Changes to a Minibinder Against Acyl Carrier Protein

The target is acyl carrier protein from Bacteria, possibly a single domain of it: MDRNEIFEKVKKVFVEEFELDGNQIKKESHIFEELGLDSLDSVDLIVALEKEFNFKIDRAKDGPVITQIRTIEDILNYIESKKQSL
The starting binder, a 69-residue minibinder and the first incumbent: SRRSEERLREYKELFRKNLEELKEEFPEEVEEVEEALEEEEEEDEEARRRVIDALAELIFLYKDVIFPN

Every structure and every effect below is computed, not measured: effects rest on how a structure prediction model scores the interface, and whether any of these designs really binds is unknown.

1. What do E10R, on the binder's first helix, and E45P, in the loop before its third helix, do to the starting design? Prediction: the mutant outperforms the incumbent in silico and replaces it. Glu10 has no steady partner on the target, whereas Arg10 forms a salt bridge with target Asp44. Position 45 touches nothing before or after. Nearby, binder Arg7 gains contacts with target Phe18, Leu40 and Asp41, while binder Arg3 loses its hydrogen bond to the backbone of target Glu17. A positive side chain facing an acidic one probably helps, but the two changes are not separated.

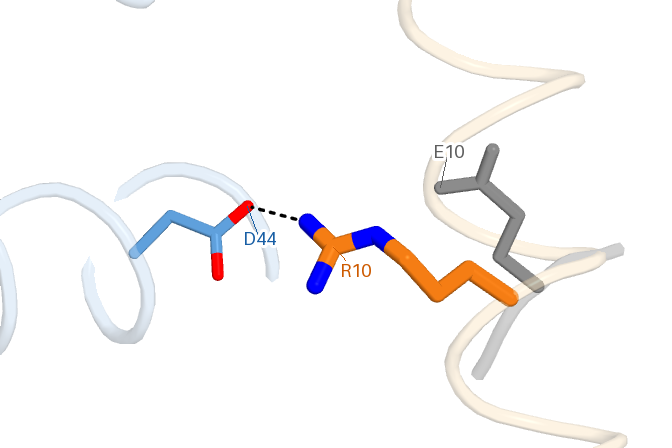
Close-up of E10R with target Asp44, the old side chain in gray, the new one in orange and the target in blue. In every panel, a dashed line is a polar contact in that particular model; the text goes by what most predictions agree on, which may be fewer bonds.

2. Does E32A, on the binder's second helix, alter the picture? Prediction: no real difference, so the incumbent stays. Neither Glu32 nor Ala32 has a steady contact with the target, and no other contact shifts. Removing a charge this far from the interface would be expected to matter little, which fits the level result.

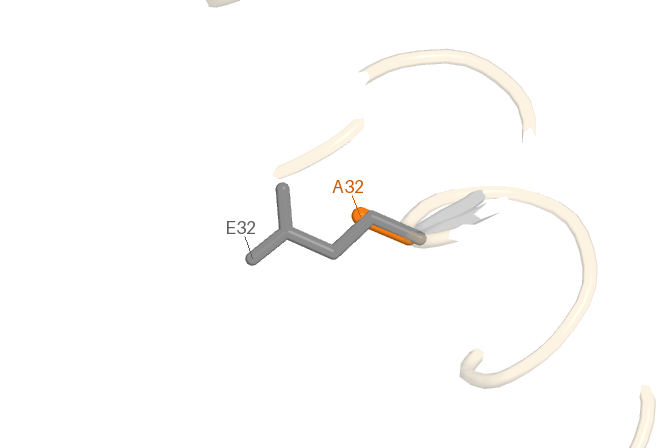
Close-up of E32A, with no target residue close enough to be drawn.

3. What follows from pairing R7K, on the first helix, with K63F, on the third? Prediction: the mutant underperforms in silico, a plain loss, and is set aside. Lys7 keeps the salt bridges that Arg7 makes with target Asp41 and Asp44, but loses contact with target Phe18. At the other site, Lys63 rests against target Ile46 and pairs with target Glu50; Phe63 instead meets target Val43, Val47 and Arg59. The aromatic ring gains greasy contacts but cannot replace the lost charge pair, a likely cost, though either change could be responsible.

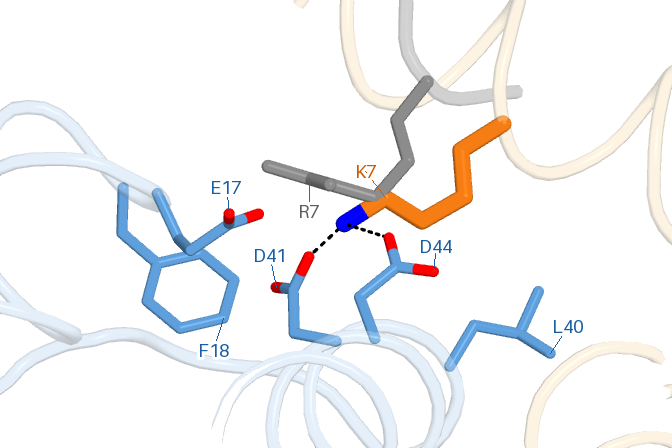
Close-up of R7K with target Glu17, Phe18, Leu40, Asp41 and Asp44.

4. Can the third helix take a larger aromatic residue through F60W, combined with P68A in the tail? Prediction: the mutant comes out level with the incumbent, which is kept. Phe60 lies against target Ile46 and Arg59. Trp60 holds both and also reaches target Ile66, while position 68 has no steady contact in either form. Both aromatic side chains can cover this mixed patch, so the extra contact appears to bring no predicted advantage.

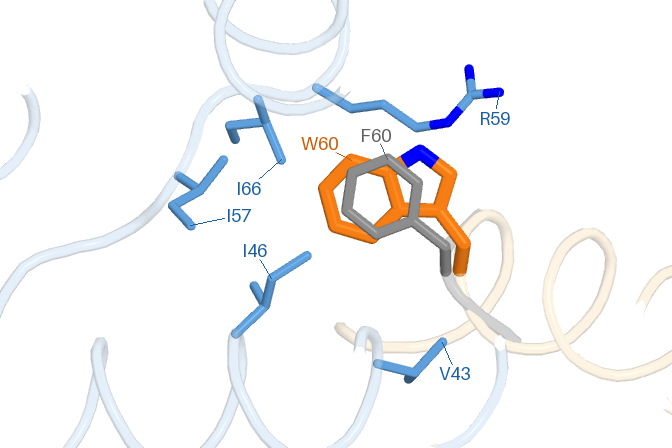
Close-up of F60W with target Val43, Ile46, Ile57, Arg59 and Ile66.

5. What if R7T shortens a first-helix side chain while V65E adds a charge near the end of the third helix? Prediction: a large gain, and this mutant becomes the incumbent. It comes despite lost contacts: Arg7 touches target Phe18, Leu40, Asp41 and Asp44 and forms salt bridges with both aspartates, whereas Thr7 only grazes Leu40, Asp41 and Asp44. Binder Tyr11 now also meets target Val43. Position 65 has no steady target contact either way. One possible reason is that Arg7 and Arg10, two like charges, no longer share Asp44. V65E may contribute as well.

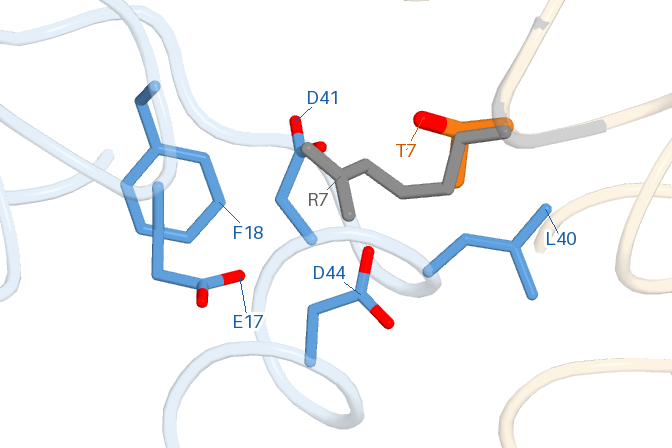
Close-up of R7T with target Glu17, Phe18, Leu40, Asp41 and Asp44.

6. How does the binder respond to Y11F, on the first helix, together with K63L, on the third? Prediction: a large loss, so the incumbent remains. Phe11 keeps the contacts of Tyr11 with target Leu40, Val43 and Asp44, but has no hydroxyl and loses the hydrogen bond to Asp44. Leu63 gives up both the salt bridge with target Glu50 and the contact with target Ile46, touching target Arg59 instead. Each change removes a polar interaction with an acidic target residue, which plausibly explains the drop, but their shares cannot be divided.

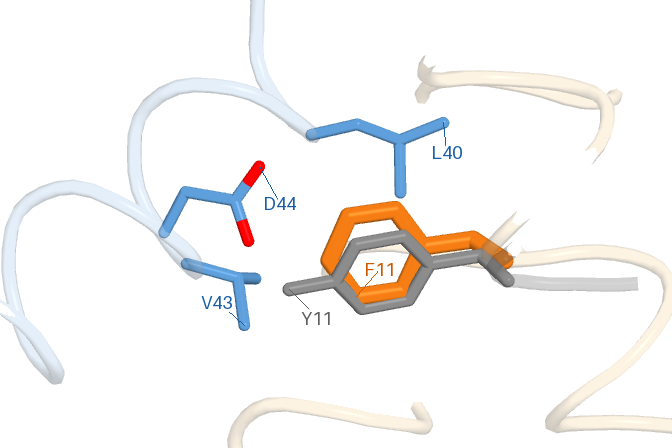
Close-up of Y11F with target Leu40, Val43 and Asp44.

7. What do L8F and R10G do when made together on the first helix? Prediction: the mutant falls far behind the incumbent, which is kept. Phe8 still rests on target Leu40, as Leu8 does. Gly10, having no side chain, loses the salt bridge that Arg10 makes with target Asp44, and binder Tyr11 loses its contact with target Val43. The missing charge is a natural suspect, and glycine also tends to loosen helices, yet a poorer fit of the larger Phe8 cannot be excluded.

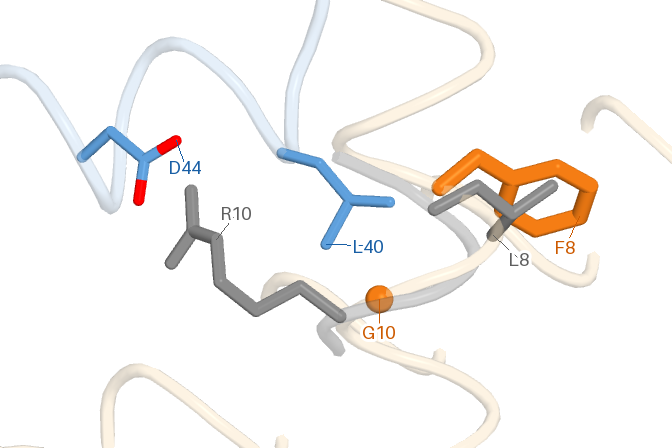
Close-up of L8F and R10G with target Leu40 and Asp44.

8. Does reversing a charge through E24R, at the far end of the first helix, have an effect? Prediction: yes, a plain loss, and the incumbent holds. Neither Glu24 nor Arg24 has a steady contact with the target, and nothing else at the interface changes. The contacts therefore do not explain this result. An effect within the binder itself is possible, but nothing here shows one.

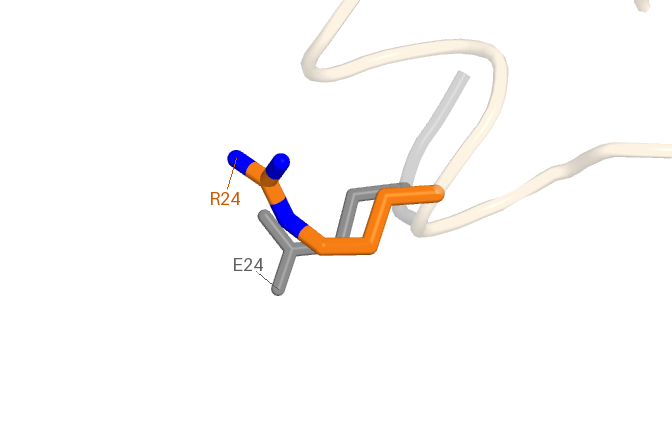
Close-up of E24R, with no target residue close enough to be drawn.

9. What becomes of the first helix when L8A trims one side chain and R10K exchanges one positive residue for another? Prediction: the mutant comes out far behind, and the incumbent stays. Lys10 preserves the salt bridge with target Asp44. Ala8, however, hardly reaches target Leu40, which Leu8 covers. Binder Ser4 gains a hydrogen bond to target Asp38, without rescuing the design. Since the charge pair survives, the lost greasy contact is the likelier cause, although R10K is not cleared.

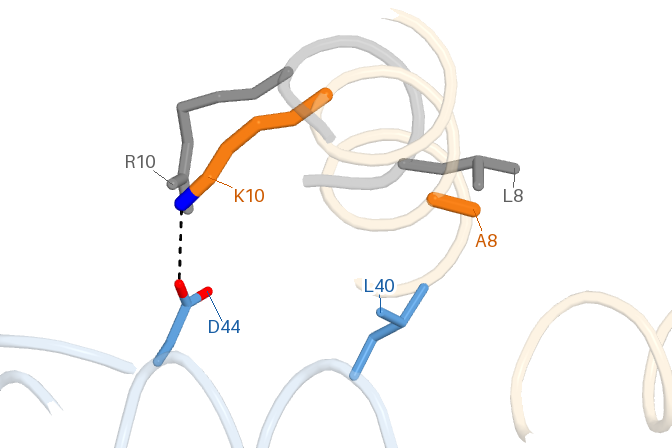
Close-up of R10K and L8A with target Leu40 and Asp44.

10. Is one extra carbon tolerated in D64E, on the third helix? Prediction: no, this single change brings a large loss and is not carried forward. Asp64 forms a salt bridge with target Lys56 while sitting near the like charge of target Glu50. Glu64 loses the Lys56 partner but stays near Glu50, and binder Lys63 now lies close to target Arg59, another pair of like charges. Keeping the repulsion without the attraction offers a reasonable explanation.

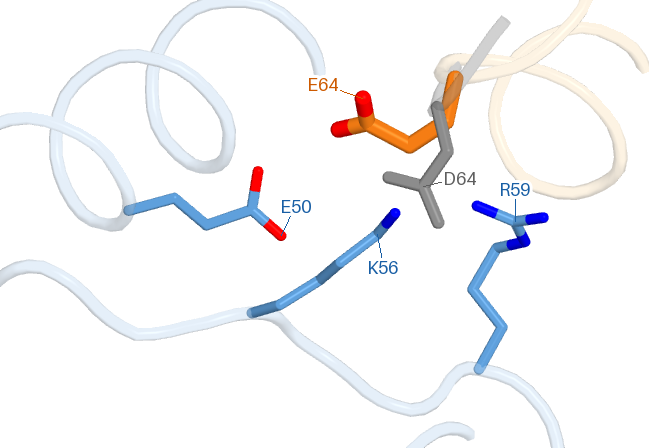
Close-up of D64E with target Glu50, Lys56 and Arg59.

11. What does A56P do in the middle of the third helix? Prediction: the mutant underperforms by a wide margin, leaving the incumbent in place. Ala56 touches target Ser39 and Leu40; Pro56 keeps only Leu40. Around it, binder Asp53 loses its hydrogen bond to target Ser39, and binder Ile52 loses contact with target Asp38. Binder Tyr11 leaves the Leu40 side chain but gains a hydrogen bond to that residue's backbone, and binder Ser4 gains one to Asp38. Proline commonly disturbs helices, which would suit such scattered changes.

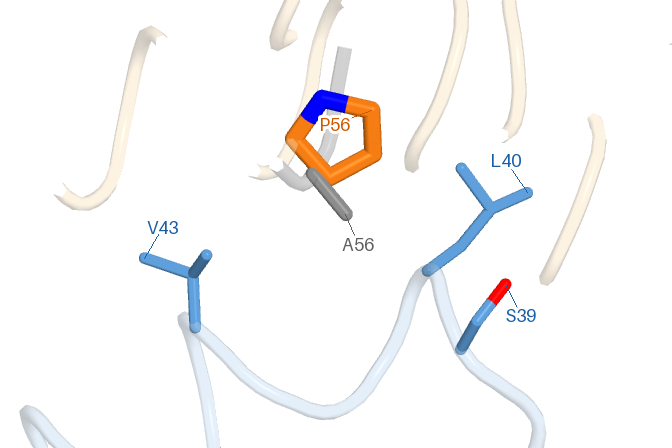
Close-up of A56P with target Ser39, Leu40 and Val43.

12. What if position 7 returns to arginine through T7R, with K17E added further along the first helix? Prediction: a large loss, and the incumbent with Thr7 is retained. Arg7 recovers its contacts with target Phe18, Leu40, Asp41 and Asp44, including both salt bridges, while Tyr11 loses target Val43. Residue 17 has no steady target contact before or after. More contacts do not mean a better prediction here; crowding of like charges beside Arg10 would fit, though K17E may share the blame.

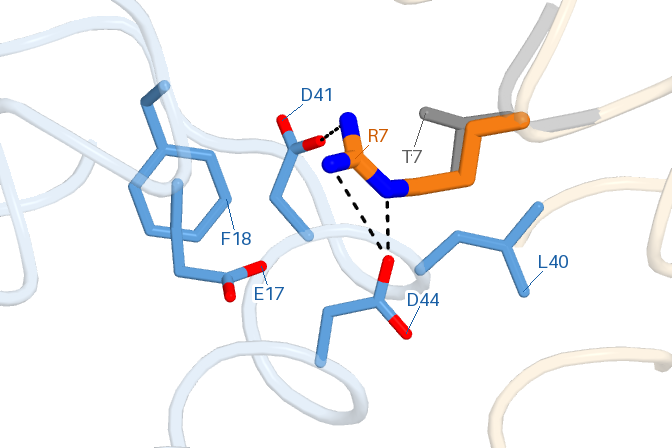
Close-up of T7R with target Glu17, Phe18, Leu40, Asp41 and Asp44.

13. Can greasier and bulkier residues serve in T7I, on the first helix, and I52Y, on the third? Prediction: the mutant comes out far behind, and the incumbent is unchanged. In the incumbent, Thr7 only skims target Leu40, Asp41 and Asp44, while Ile52 rests on target Asp38 and Leu40. The model does not place the mutant reliably on the target, so its new contacts cannot be read. The added bulk of Tyr52 may be awkward, but neither change can be singled out.

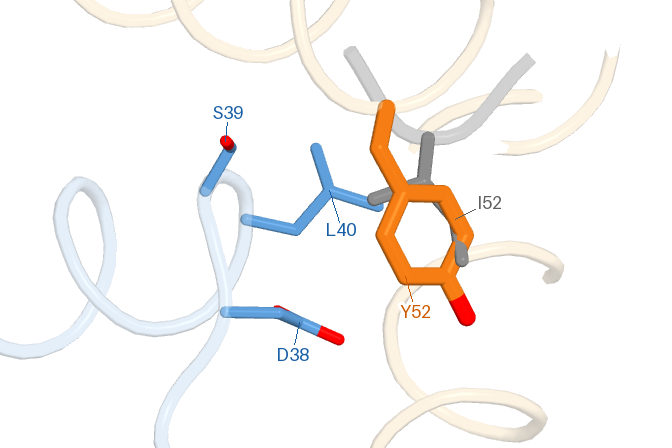
Close-up of I52Y with target Asp38, Ser39 and Leu40.

14. What does S4K, near the start of the first helix, bring? Prediction: a gain, and the mutant becomes the incumbent. Ser4 scarcely meets target Asp38. Lys4 forms salt bridges with target Asp38 and Asp41 and a hydrogen bond to the backbone of target Gly36. Binder Arg3 also gains contact with target Glu19 and a hydrogen bond to the backbone of target Phe18. As this change stands alone, the gain belongs to it, most likely because a long positive side chain suits this acidic patch.

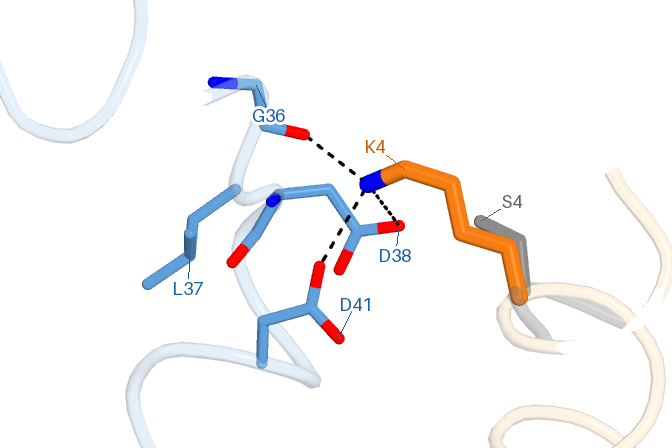
Close-up of S4K with target Gly36, Leu37, Asp38 and Asp41.

15. How does the incumbent fare with Y11T, on the first helix, and L61E, on the third? Prediction: a large loss, so neither change is kept. Tyr11 spans target Leu40, Val43 and Asp44 and hydrogen-bonds to Asp44; Leu61 lies against target Arg59. The mutant's placement on the target is too uncertain for its contacts to be interpreted. Losing the aromatic ring at position 11 is a plausible cause, but L61E could contribute.

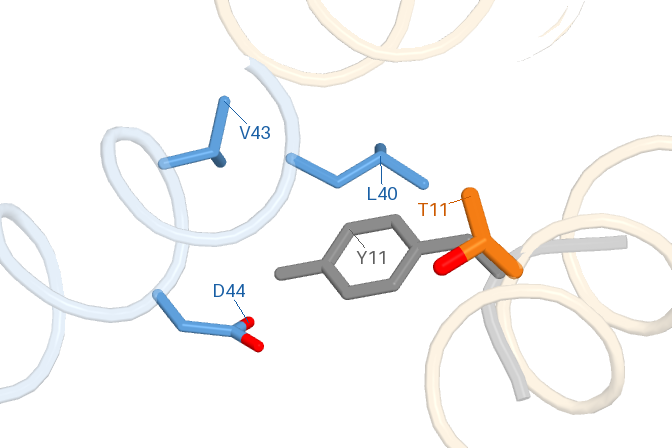
Close-up of Y11T with target Leu40, Val43 and Asp44.

16. Does E5D, a shorter acid on the first helix, matter? Prediction: the mutant is on a par with the incumbent, which stays. Neither Glu5 nor Asp5 has a steady target contact, and no other contact moves. The charge is unchanged and the site lies off the interface, so a flat result is unsurprising.

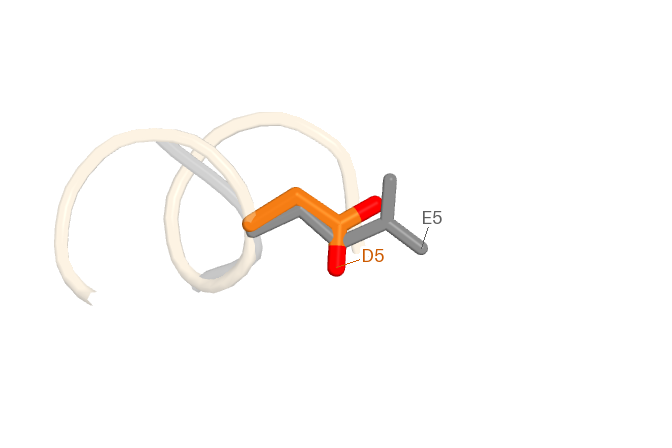
Close-up of E5D, with no target residue close enough to be drawn.

The overall best is the mutant from question 14, which carries E10R, E45P, R7T, V65E and S4K and is predicted to be far better than the starting design: SRRKEETLRRYKELFRKNLEELKEEFPEEVEEVEEALEEEEEEDPEARRRVIDALAELIFLYKDEIFPN

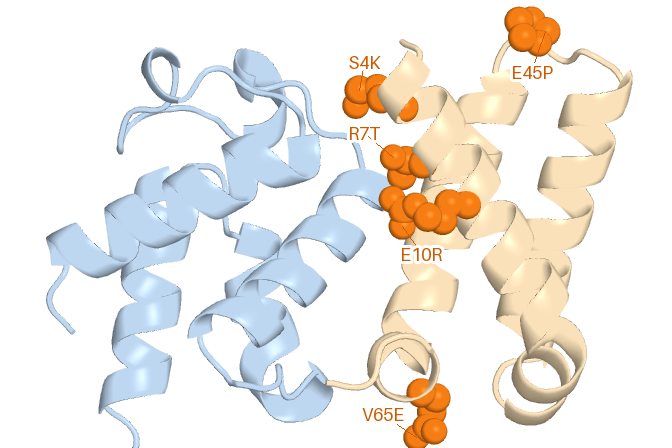
The whole final complex, with the target in pale blue, the binder in pale orange and the side chains that differ from the start as orange spheres.

What does this target want from a binder? The predictions favor a first helix with positive side chains facing the target's acids. Lys4, which meets Asp38 and Asp41, has the clearest support, having been changed alone. Arg10, facing Asp44, is consistent with the results but was never isolated. Charge is not welcome everywhere: Thr7 fares better than arginine, lysine or isoleucine, always with a second change present. Leu8 covers target Leu40, and Tyr11 combines an aromatic surface with a hydrogen bond to Asp44; every replacement at either position coincides with a large loss, again in pairs.

On the third helix, Asp64 should keep its length to pair with target Lys56, and Ala56 should not become proline; both lessons come from single changes. Lys63, paired with target Glu50, looks preferable to phenylalanine or leucine, while position 60 seems to accept either phenylalanine or tryptophan. The main things to avoid are greasy replacements for paired charges, proline within the helix, and the assumption that more contacts mean a better design. Sites away from the target deserve care too, since E24R carries a predicted loss that the contacts do not explain.